# Side-chain swaps in a minibinder against TusB/DsrH

The target was the sulfur relay protein TusB/DsrH from Pasteurellaceae.

Target sequence: MLYTLSKAQYDKQELTTLLAQLQPTDALLLWQDGVLQAVKNPQLFTNRENVVALAQDLQARNLTTTVKTISLEQAVKLTEAFYPQMSL

Starting binder sequence: SNESELERRAREAVRVFREYVEENPSPELEEALRTLERLLEWGNYVFALRYAAYLLEKYAGFYYFYFNQ

Here is the predicted structure of the unmutated complex.
């Protein structure tokens, strides 16, 4: 499954629960305002191979992060590799 | 609803790109169009809109401000 975070704010406990359930066949994409989570709570998202942030959305907001970043073309390929998609 | 408006915008952007591909056929553009059509089929309208806008800017030199329309 592909999970996407698009909002600026989330309940941290809900994020922790989601991250604890991720399987090797799942991925998590931080995009749009969701890239703020990579700055607010970087410790939740580091050390996870299938957890990525969209570089374009970080750049548009002048944000930097230690979370792995991907391009728009890579994000499109991610939607084909991890299915179905669930927006949070 | 925002979803039906997003679907309409995504389908319009893909239609514009399809017309460009029909006038400028290449294997690369045809593959990109197939990808856009799969995104629409799966209801992935935000990705379809953003990818179509990116492709139109890259290949056709158009700015398509899909998030501000």

All structures and effects described here were obtained by computation, and none was measured experimentally.

## Step 1: p.Phe47Tyr

According to the structural model, p.Phe47Tyr decreased binding to the target. Phe47, on the binder's third helix, had rested in a largely nonpolar patch formed by target Leu29, Trp31, Ala75, Val76 and Thr79. The tyrosine variant could not be placed reliably, possibly because its added hydroxyl was costly to bury there. The starting sequence remained the working design.

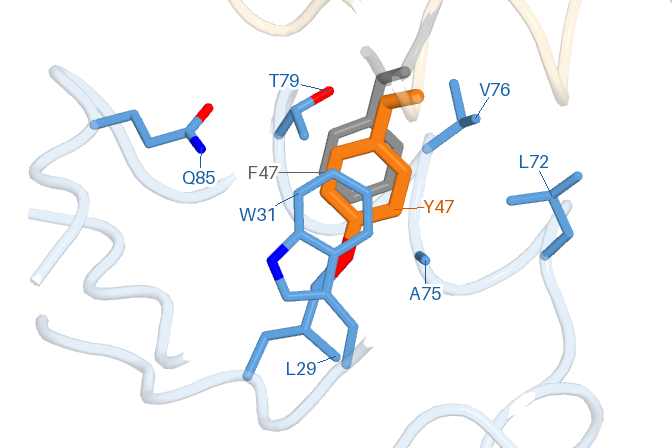
The p.Phe47Tyr swap, with the old side chain gray, the new one orange, and target residues including Leu29, Trp31 and Val76 blue. The close-ups each come from a single predicted structure, whose polar contacts are dashed; a bond that most other predictions lack is treated as absent in the text.

## Step 2: p.Phe47Lys

When introduced into the working design, p.Phe47Lys impaired predicted binding. A flexible, charged side chain replaced the ring that had fitted against the target's nonpolar patch, and no dependable bound arrangement emerged. Lost aromatic packing and the cost of stripping water from a charge were plausible causes. Phe47 stayed in the binder.

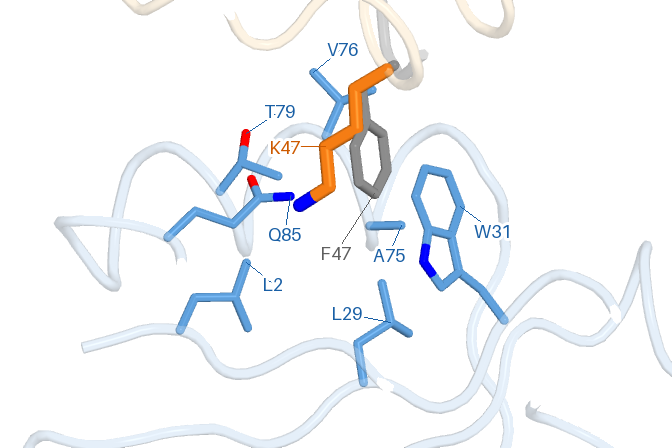
The p.Phe47Lys variant laid onto the earlier design's pose, near target Leu2, Leu29, Trp31 and Val76.

## Step 3: p.Asn44Asp + p.Arg50Glu

With p.Asn44Asp + p.Arg50Glu swapped in, the design ended up a weaker predicted binder. Binder Asn44, in a loop, had hydrogen-bonded to target Gln85, while Arg50, on the third helix, had formed a hydrogen bond with target Gln56 and a salt bridge with target Asp57. The variant's binding mode was uncertain. Repulsion between the new glutamate and target Asp57 may have contributed, but the swaps were not separated, and neither was kept.

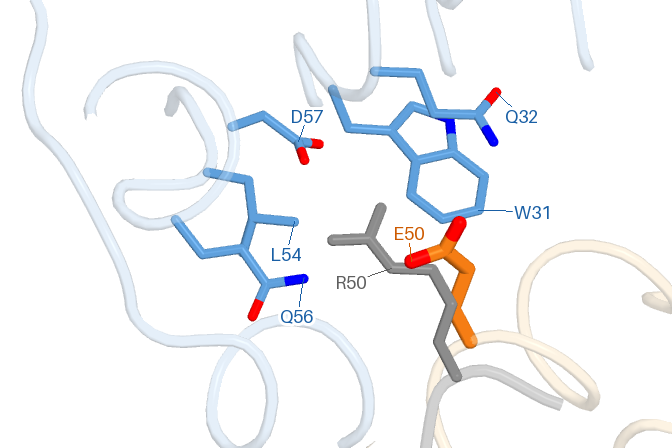
The p.Arg50Glu swap beside target Trp31, Gln56 and Asp57.

## Step 4: p.Phe47Trp

In the structural model, p.Phe47Trp increased binding. The larger ring kept the contacts with target Leu29, Trp31, Ala75 and Thr79, and reached target Leu72 instead of Val76. Binder Arg50 also settled against target Leu72. The new packing may have outweighed the loss of hydrogen bonds from binder Asn44, Arg50 and Tyr54 to target Gln85, Gln56 and Glu73, respectively. This variant became the working design.

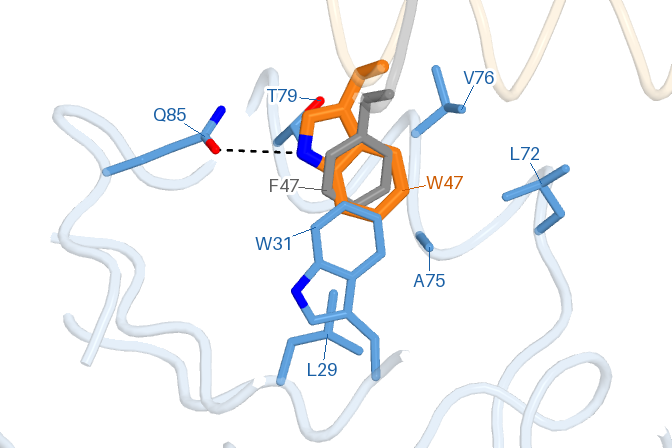
The p.Phe47Trp swap among target Leu29, Trp31, Leu72, Ala75 and Thr79.

## Step 5: p.Trp42Arg + p.Asn44Gln

Introduced together, p.Trp42Arg + p.Asn44Gln improved predicted binding. Trp42, on the binder's second helix, had no lasting target contact in the working design, whereas arginine grazed target Thr79 and Glu80. Binder Gln44, like the asparagine before it, only brushed target Gln85, and binder Arg50 regained its hydrogen bond to target Gln56. A positive charge near target Glu80 may have helped, but such light contacts did not single out either swap. Both were carried forward.

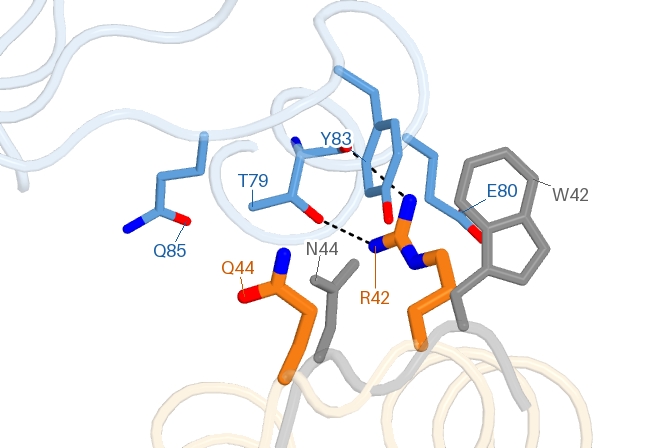
The p.Trp42Arg + p.Asn44Gln swaps with target Thr79, Glu80, Tyr83 and Gln85.

## Step 6: p.Val46Phe

Swapping in p.Val46Phe produced a much weaker predicted binder. At this third-helix position, both side chains lay against target Trp31. Binder Leu39 gained contact with target Val76, but binder Arg50 lost its hydrogen bond to target Gln56. These changes suggested that the bulky, rigid ring had shifted the binder on the target surface. The valine was retained.

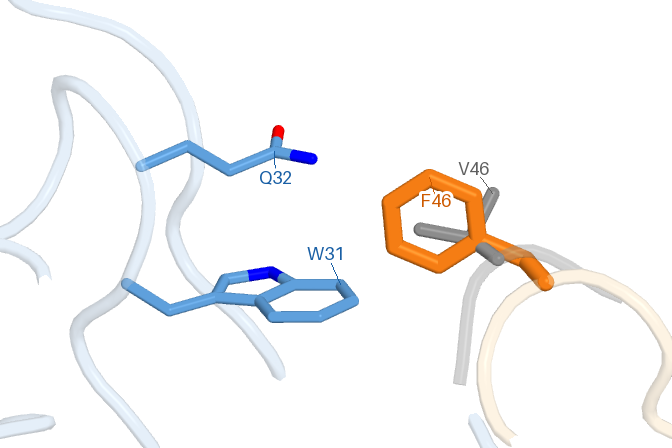
The p.Val46Phe swap next to target Trp31 and Gln32.

## Step 7: p.Tyr54Gln + p.Tyr59Phe

According to the model, p.Tyr54Gln + p.Tyr59Phe left binding essentially unaffected. On the binder's third helix, Gln54 preserved the tyrosine's contact with target Leu72, and position 59 made no persistent target contact with either side chain. An aromatic ring at binder position 54 therefore appeared dispensable in this setting. The working design was unchanged.

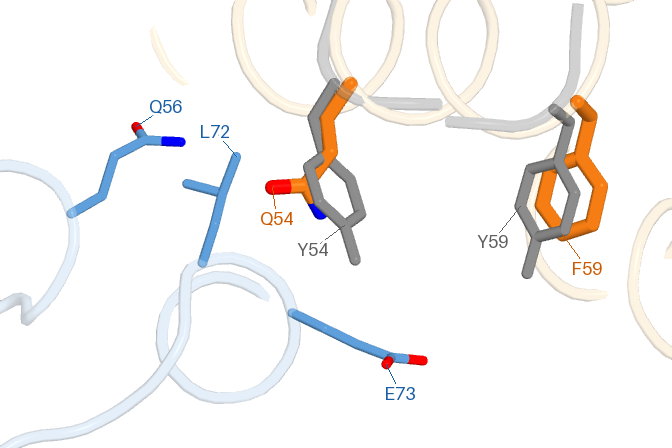
The p.Tyr54Gln + p.Tyr59Phe swaps, shown with target Gln56, Leu72 and Glu73.

## Step 8: p.Trp47Val

When introduced into the binder, p.Trp47Val impaired modelled binding. In the working design, the tryptophan had covered target Leu29, Trp31, Leu72, Ala75 and Thr79 and hydrogen-bonded to target Gln85. Valine reached only target Trp31, Val76 and Thr79. Although hydrophobic, it was probably too small to fill the site, and it was not adopted.

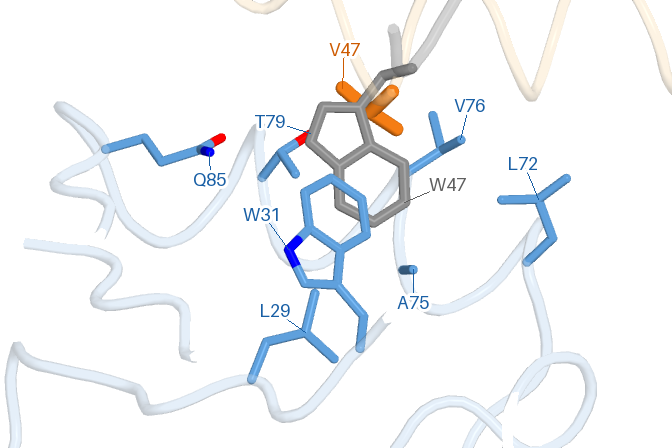
The p.Trp47Val swap among target Leu29, Trp31, Val76 and Thr79.

## Step 9: p.Arg38Glu + p.Asn68Ser

With p.Arg38Glu + p.Asn68Ser in place, the design was predicted to bind far more weakly. Arg38, on the binder's second helix, had formed a salt bridge with target Glu80, and glutamate put two negative charges side by side instead. Near the binder's C-terminus, Ser68 lost the asparagine's faint contact with target Arg61. The charge reversal seemed the likelier cause, although it was not tested alone. Both swaps were dropped.

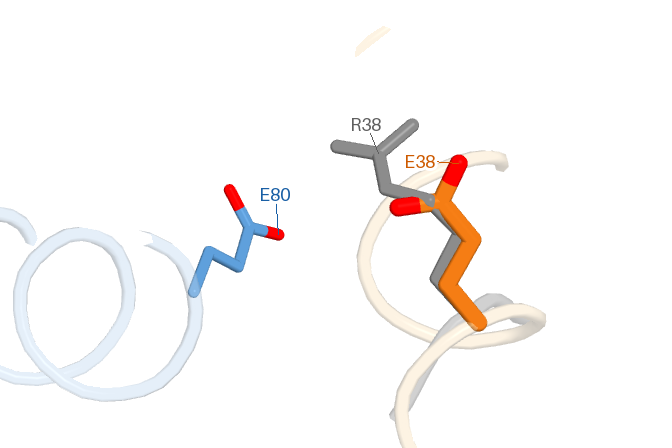
The p.Arg38Glu swap beside target Glu80.

## Step 10: p.Arg50Asp

The model indicated that p.Arg50Asp sharply decreased binding. The arginine had hydrogen-bonded to target Gln56, paired with target Asp57 and leaned on target Leu72. With aspartate, no trustworthy complex was obtained. The short acid presumably lacked the reach for these contacts and carried an unfavorable charge for approaching target Asp57. The binder kept Arg50.

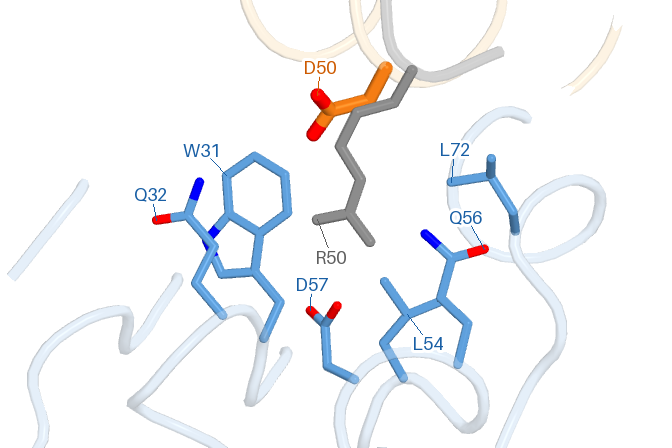
The p.Arg50Asp swap with target Gln56, Asp57 and Leu72.

## Step 11: p.Arg42Gln + p.Asn68Gln

Once introduced, p.Arg42Gln + p.Asn68Gln impaired computed binding. Binder Arg42 had lightly touched target Thr79 and Glu80, and binder Asn68 had skimmed target Arg61, but neither glutamine held a target contact. Elsewhere, binder Trp47 gained packing with target Val76, and binder Lys58 a salt bridge with target Glu73. Removing a positive charge near target Glu80 may have mattered, but the contacts did not clearly explain the decline. The pair was set aside.

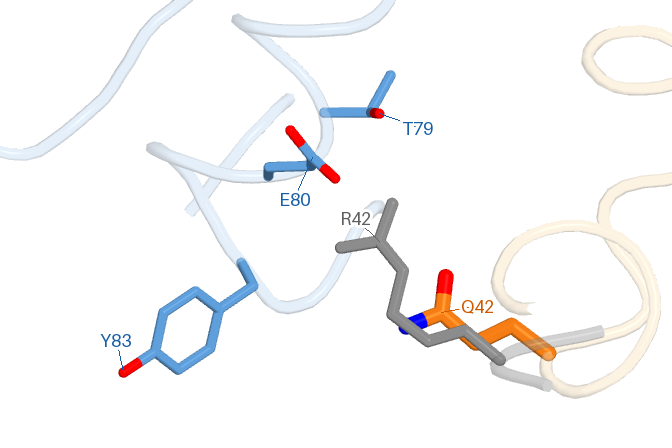
The p.Arg42Gln swap near target Thr79, Glu80 and Tyr83.

## Step 12: p.Trp47Met + p.Arg50Asn

Swapping in p.Trp47Met + p.Arg50Asn gave a weaker predicted binder. Methionine touched target Trp31, Ala75 and Val76 but lacked the tryptophan's contacts with target Leu29, Leu72, Thr79 and Gln85. Asparagine stayed against target Leu72 without the arginine's polar links to target Gln56 and Asp57. Either loss could have accounted for the result, and neither swap was kept.

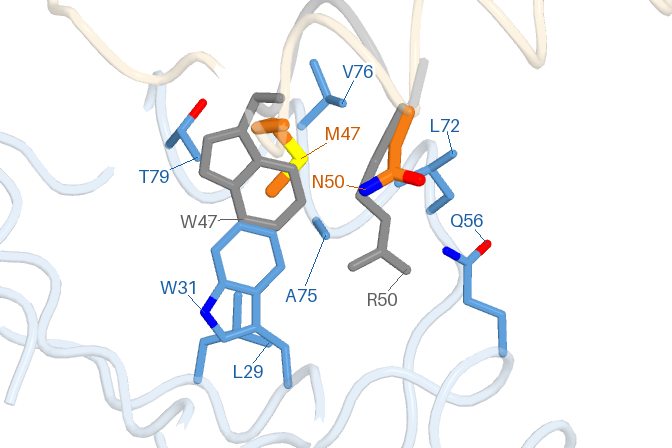
The p.Trp47Met + p.Arg50Asn swaps with target Trp31, Gln56, Leu72, Ala75 and Val76.

## Step 13: p.Trp47Phe

According to the structural model, p.Trp47Phe greatly increased binding. Phenylalanine gave up the tryptophan's contact with target Leu72 and its hydrogen bond to target Gln85, but nestled among target Leu2, Leu29, Trp31, Ala75, Thr79 and Gln85. Binder Leu39 and Gln44 gained packing against target Thr79 and Gln85, respectively, and binder Tyr54 hydrogen-bonded to target Glu73. The variant became the working design.

This swap reversed step 4, yet each direction was favored when tried. The binder had acquired Arg42 and Gln44 in between, which suggested that the preferred ring depended on how nearby residues seated the binder on the target.

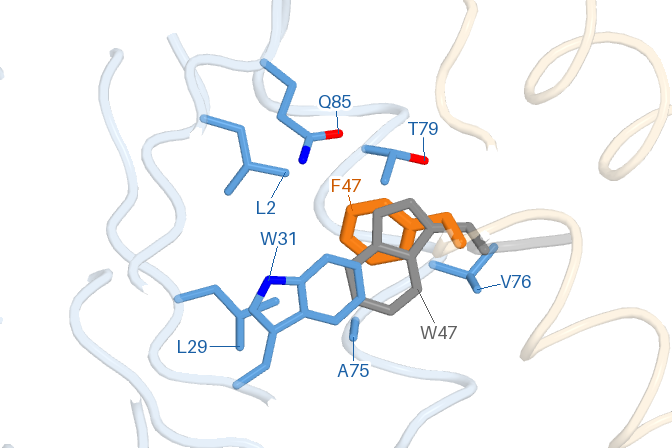
The p.Trp47Phe swap among target Leu2, Leu29, Trp31, Ala75, Thr79 and Gln85.

## Step 14: p.Tyr51Phe

When introduced into this binder, p.Tyr51Phe had no appreciable effect on predicted binding. Both rings rested on target Val76 from the binder's third helix, so the hydroxyl apparently added little to a mainly nonpolar contact. The working design kept Tyr51.

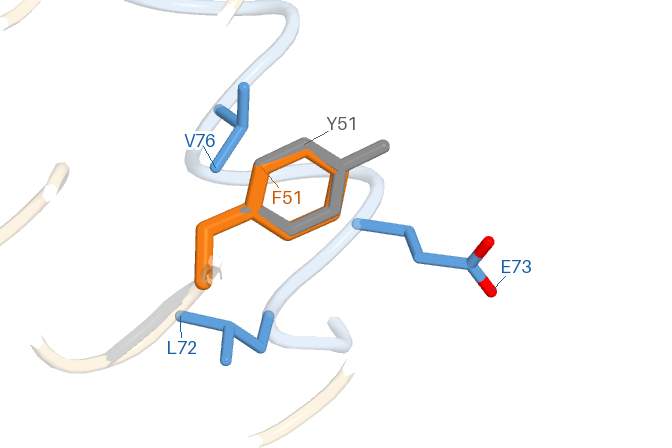
The p.Tyr51Phe swap beside target Leu72, Glu73 and Val76.

## Step 15: p.Arg42Tyr + p.Val46Thr

With p.Arg42Tyr + p.Val46Thr swapped in, the design ended up a far weaker predicted binder. In the working design, Arg42 now hydrogen-bonded to the backbone of target Thr79 and lay against target Tyr83, and tyrosine sustained neither contact. Threonine, similar to valine in shape but more polar, still met target Trp31. Binder Arg50 lost its hydrogen bond to target Gln56. The missing Arg42 contacts offered one explanation, but a cost from threonine could not be excluded. Both swaps were discarded.

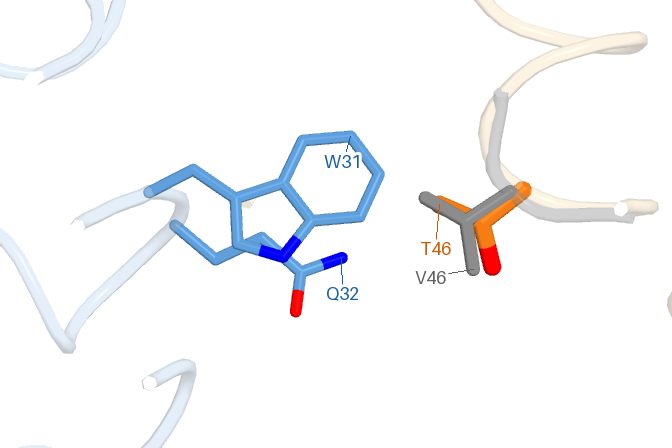
The p.Val46Thr swap next to target Trp31 and Gln32.

## Step 16: p.Gln44Glu + p.Val46Glu

In the model, p.Gln44Glu + p.Val46Glu strongly decreased binding. Binder Gln44 had packed against and hydrogen-bonded to target Gln85, whereas Glu44 only grazed target Tyr83 and Gln85. Binder Glu46 stayed on target Trp31 and added a hydrogen bond to target Gln32.

Elsewhere, binder Arg42 gained a hydrogen bond to target Thr79 and binder Phe47 reached target Thr4, but binder Leu39 left target Thr79 and binder Arg50 lost its bond to target Gln56. Replacing the loop amide with an acid, which could not donate a hydrogen bond, was one possible cause. The pair was not retained.

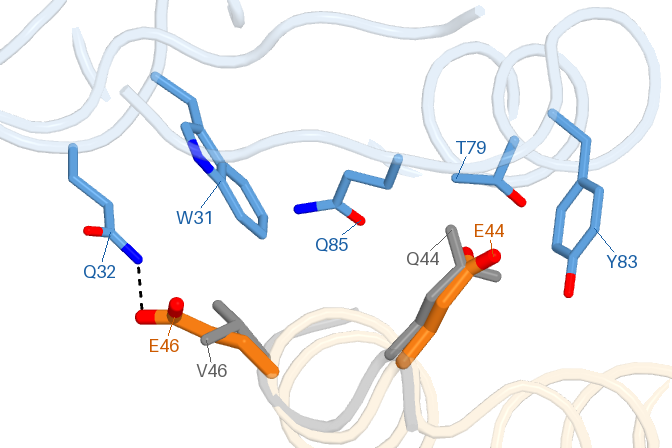
The p.Gln44Glu + p.Val46Glu swaps with target Trp31, Gln32, Tyr83 and Gln85.

## Step 17: p.Val46Asp + p.Tyr51Phe

Introduced together, p.Val46Asp + p.Tyr51Phe had essentially no effect on computed binding. Aspartate maintained the valine's contact with target Trp31 and hydrogen-bonded to target Gln85, while binder Phe51 remained on target Val76. Binder Gln44, Phe47 and Arg50 gained packing with target Tyr83, Thr4 and Trp31, respectively. Because p.Tyr51Phe alone had been neutral, the aspartate also appeared to be tolerated, its new contacts perhaps offsetting the cost of partly burying a charge. The working design stayed as it was.

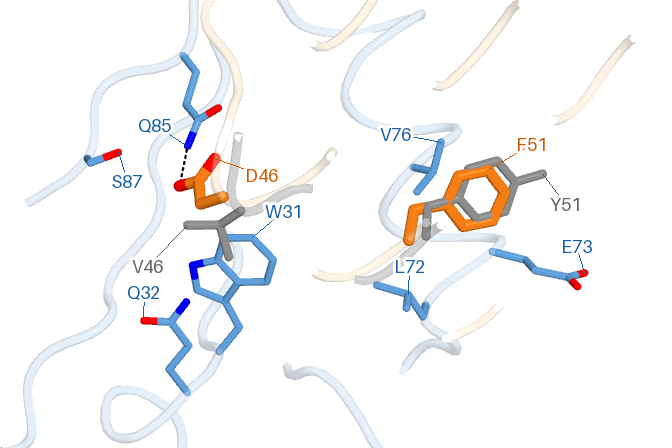
The p.Val46Asp + p.Tyr51Phe swaps with target Trp31, Val76 and Gln85.

## Step 18: p.Arg50Ser

Swapping in p.Arg50Ser left a much weaker predicted binder, whose position on the target could not be established with confidence. Serine was probably too short to replace the arginine's contacts with target Gln56, Asp57 and Leu72. Since it brought no negative charge, the result suggested that losing the arginine was damaging even without repulsion. The swap was rejected.

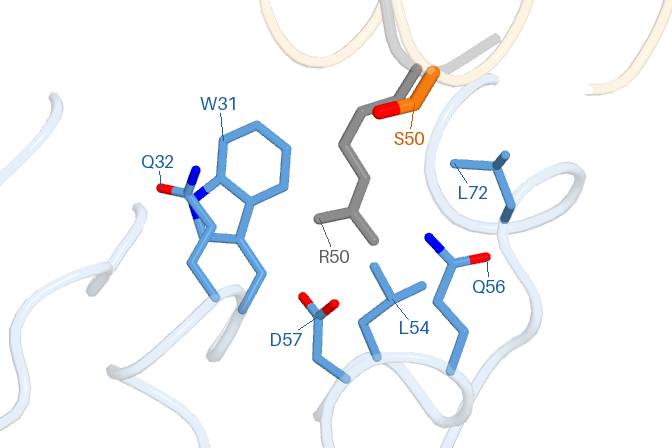
The p.Arg50Ser swap near target Gln56, Asp57 and Leu72.

## Step 19: p.Val46Glu + p.Tyr54His

According to the model, p.Val46Glu + p.Tyr54His left binding about the same. Glutamate kept the contact with target Trp31 and hydrogen-bonded to target Gln32. Histidine preserved the tyrosine's packing on target Leu72 and its hydrogen bond to target Glu73, though it no longer packed against the latter. Binder Phe47 and Arg50 gained contacts with target Thr4 and Trp31, respectively, while binder Gln44 lost its packing on target Gln85 and binder Arg50 its bond to target Gln56.

Tolerance of p.Val46Glu here pointed to p.Gln44Glu, or to the two acids together, as the problem in step 16. Neither swap from this step was carried forward.

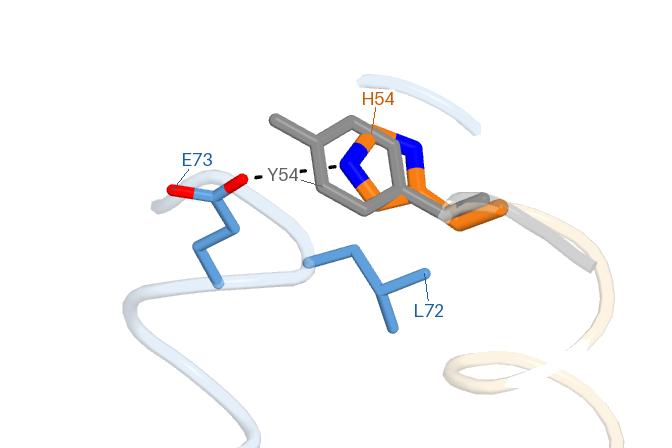
The p.Tyr54His swap beside target Leu72 and Glu73.

## Final design: p.Trp42Arg + p.Asn44Gln

The best design overall was the one reached in step 13. It had a confidently modelled interface and was predicted to bind far better than the start. Because binder position 47 had returned to phenylalanine, its only net changes were p.Trp42Arg + p.Asn44Gln.

Final binder sequence: SNESELERRAREAVRVFREYVEENPSPELEEALRTLERLLERGQYVFALRYAAYLLEKYAGFYYFYFNQ

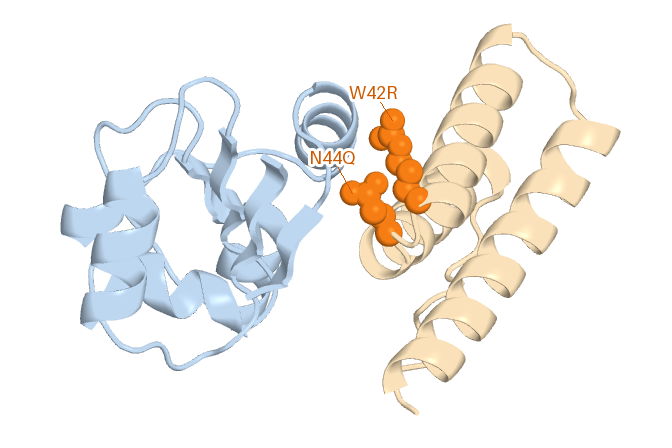
The whole final complex, with the target pale blue, the binder pale orange, and side chains that differ from the start shown as orange spheres.

## What the predictions favored

The predictions favored an aromatic ring at binder position 47, set in the nonpolar patch around target Leu29, Trp31 and Ala75. Phenylalanine did best alongside binder Arg42, which met the target at Thr79 and Tyr83, and binder Gln44, whose neutral amide engaged target Gln85. Arginine was strongly preferred at binder position 50, where its length and charge suited target Gln56, Asp57 and Leu72. Binder Arg38 and Lys58 added salt bridges to target Glu80 and Glu73, although the lysine was never varied.

The supporting positions were more permissive. Binder position 51 accepted tyrosine or phenylalanine against target Val76. In paired swaps, binder position 54 tolerated glutamine or histidine against target Leu72, and binder position 46 could carry an acid instead of valine against target Trp31, all without predicted gain.

On the binder, the predictions argued against tyrosine, lysine or valine at 47, a bulky ring at 46, and short or acidic residues at 50. On the less direct evidence of paired swaps, they also disfavored acids at 38 or 44 and the loss of arginine at 42.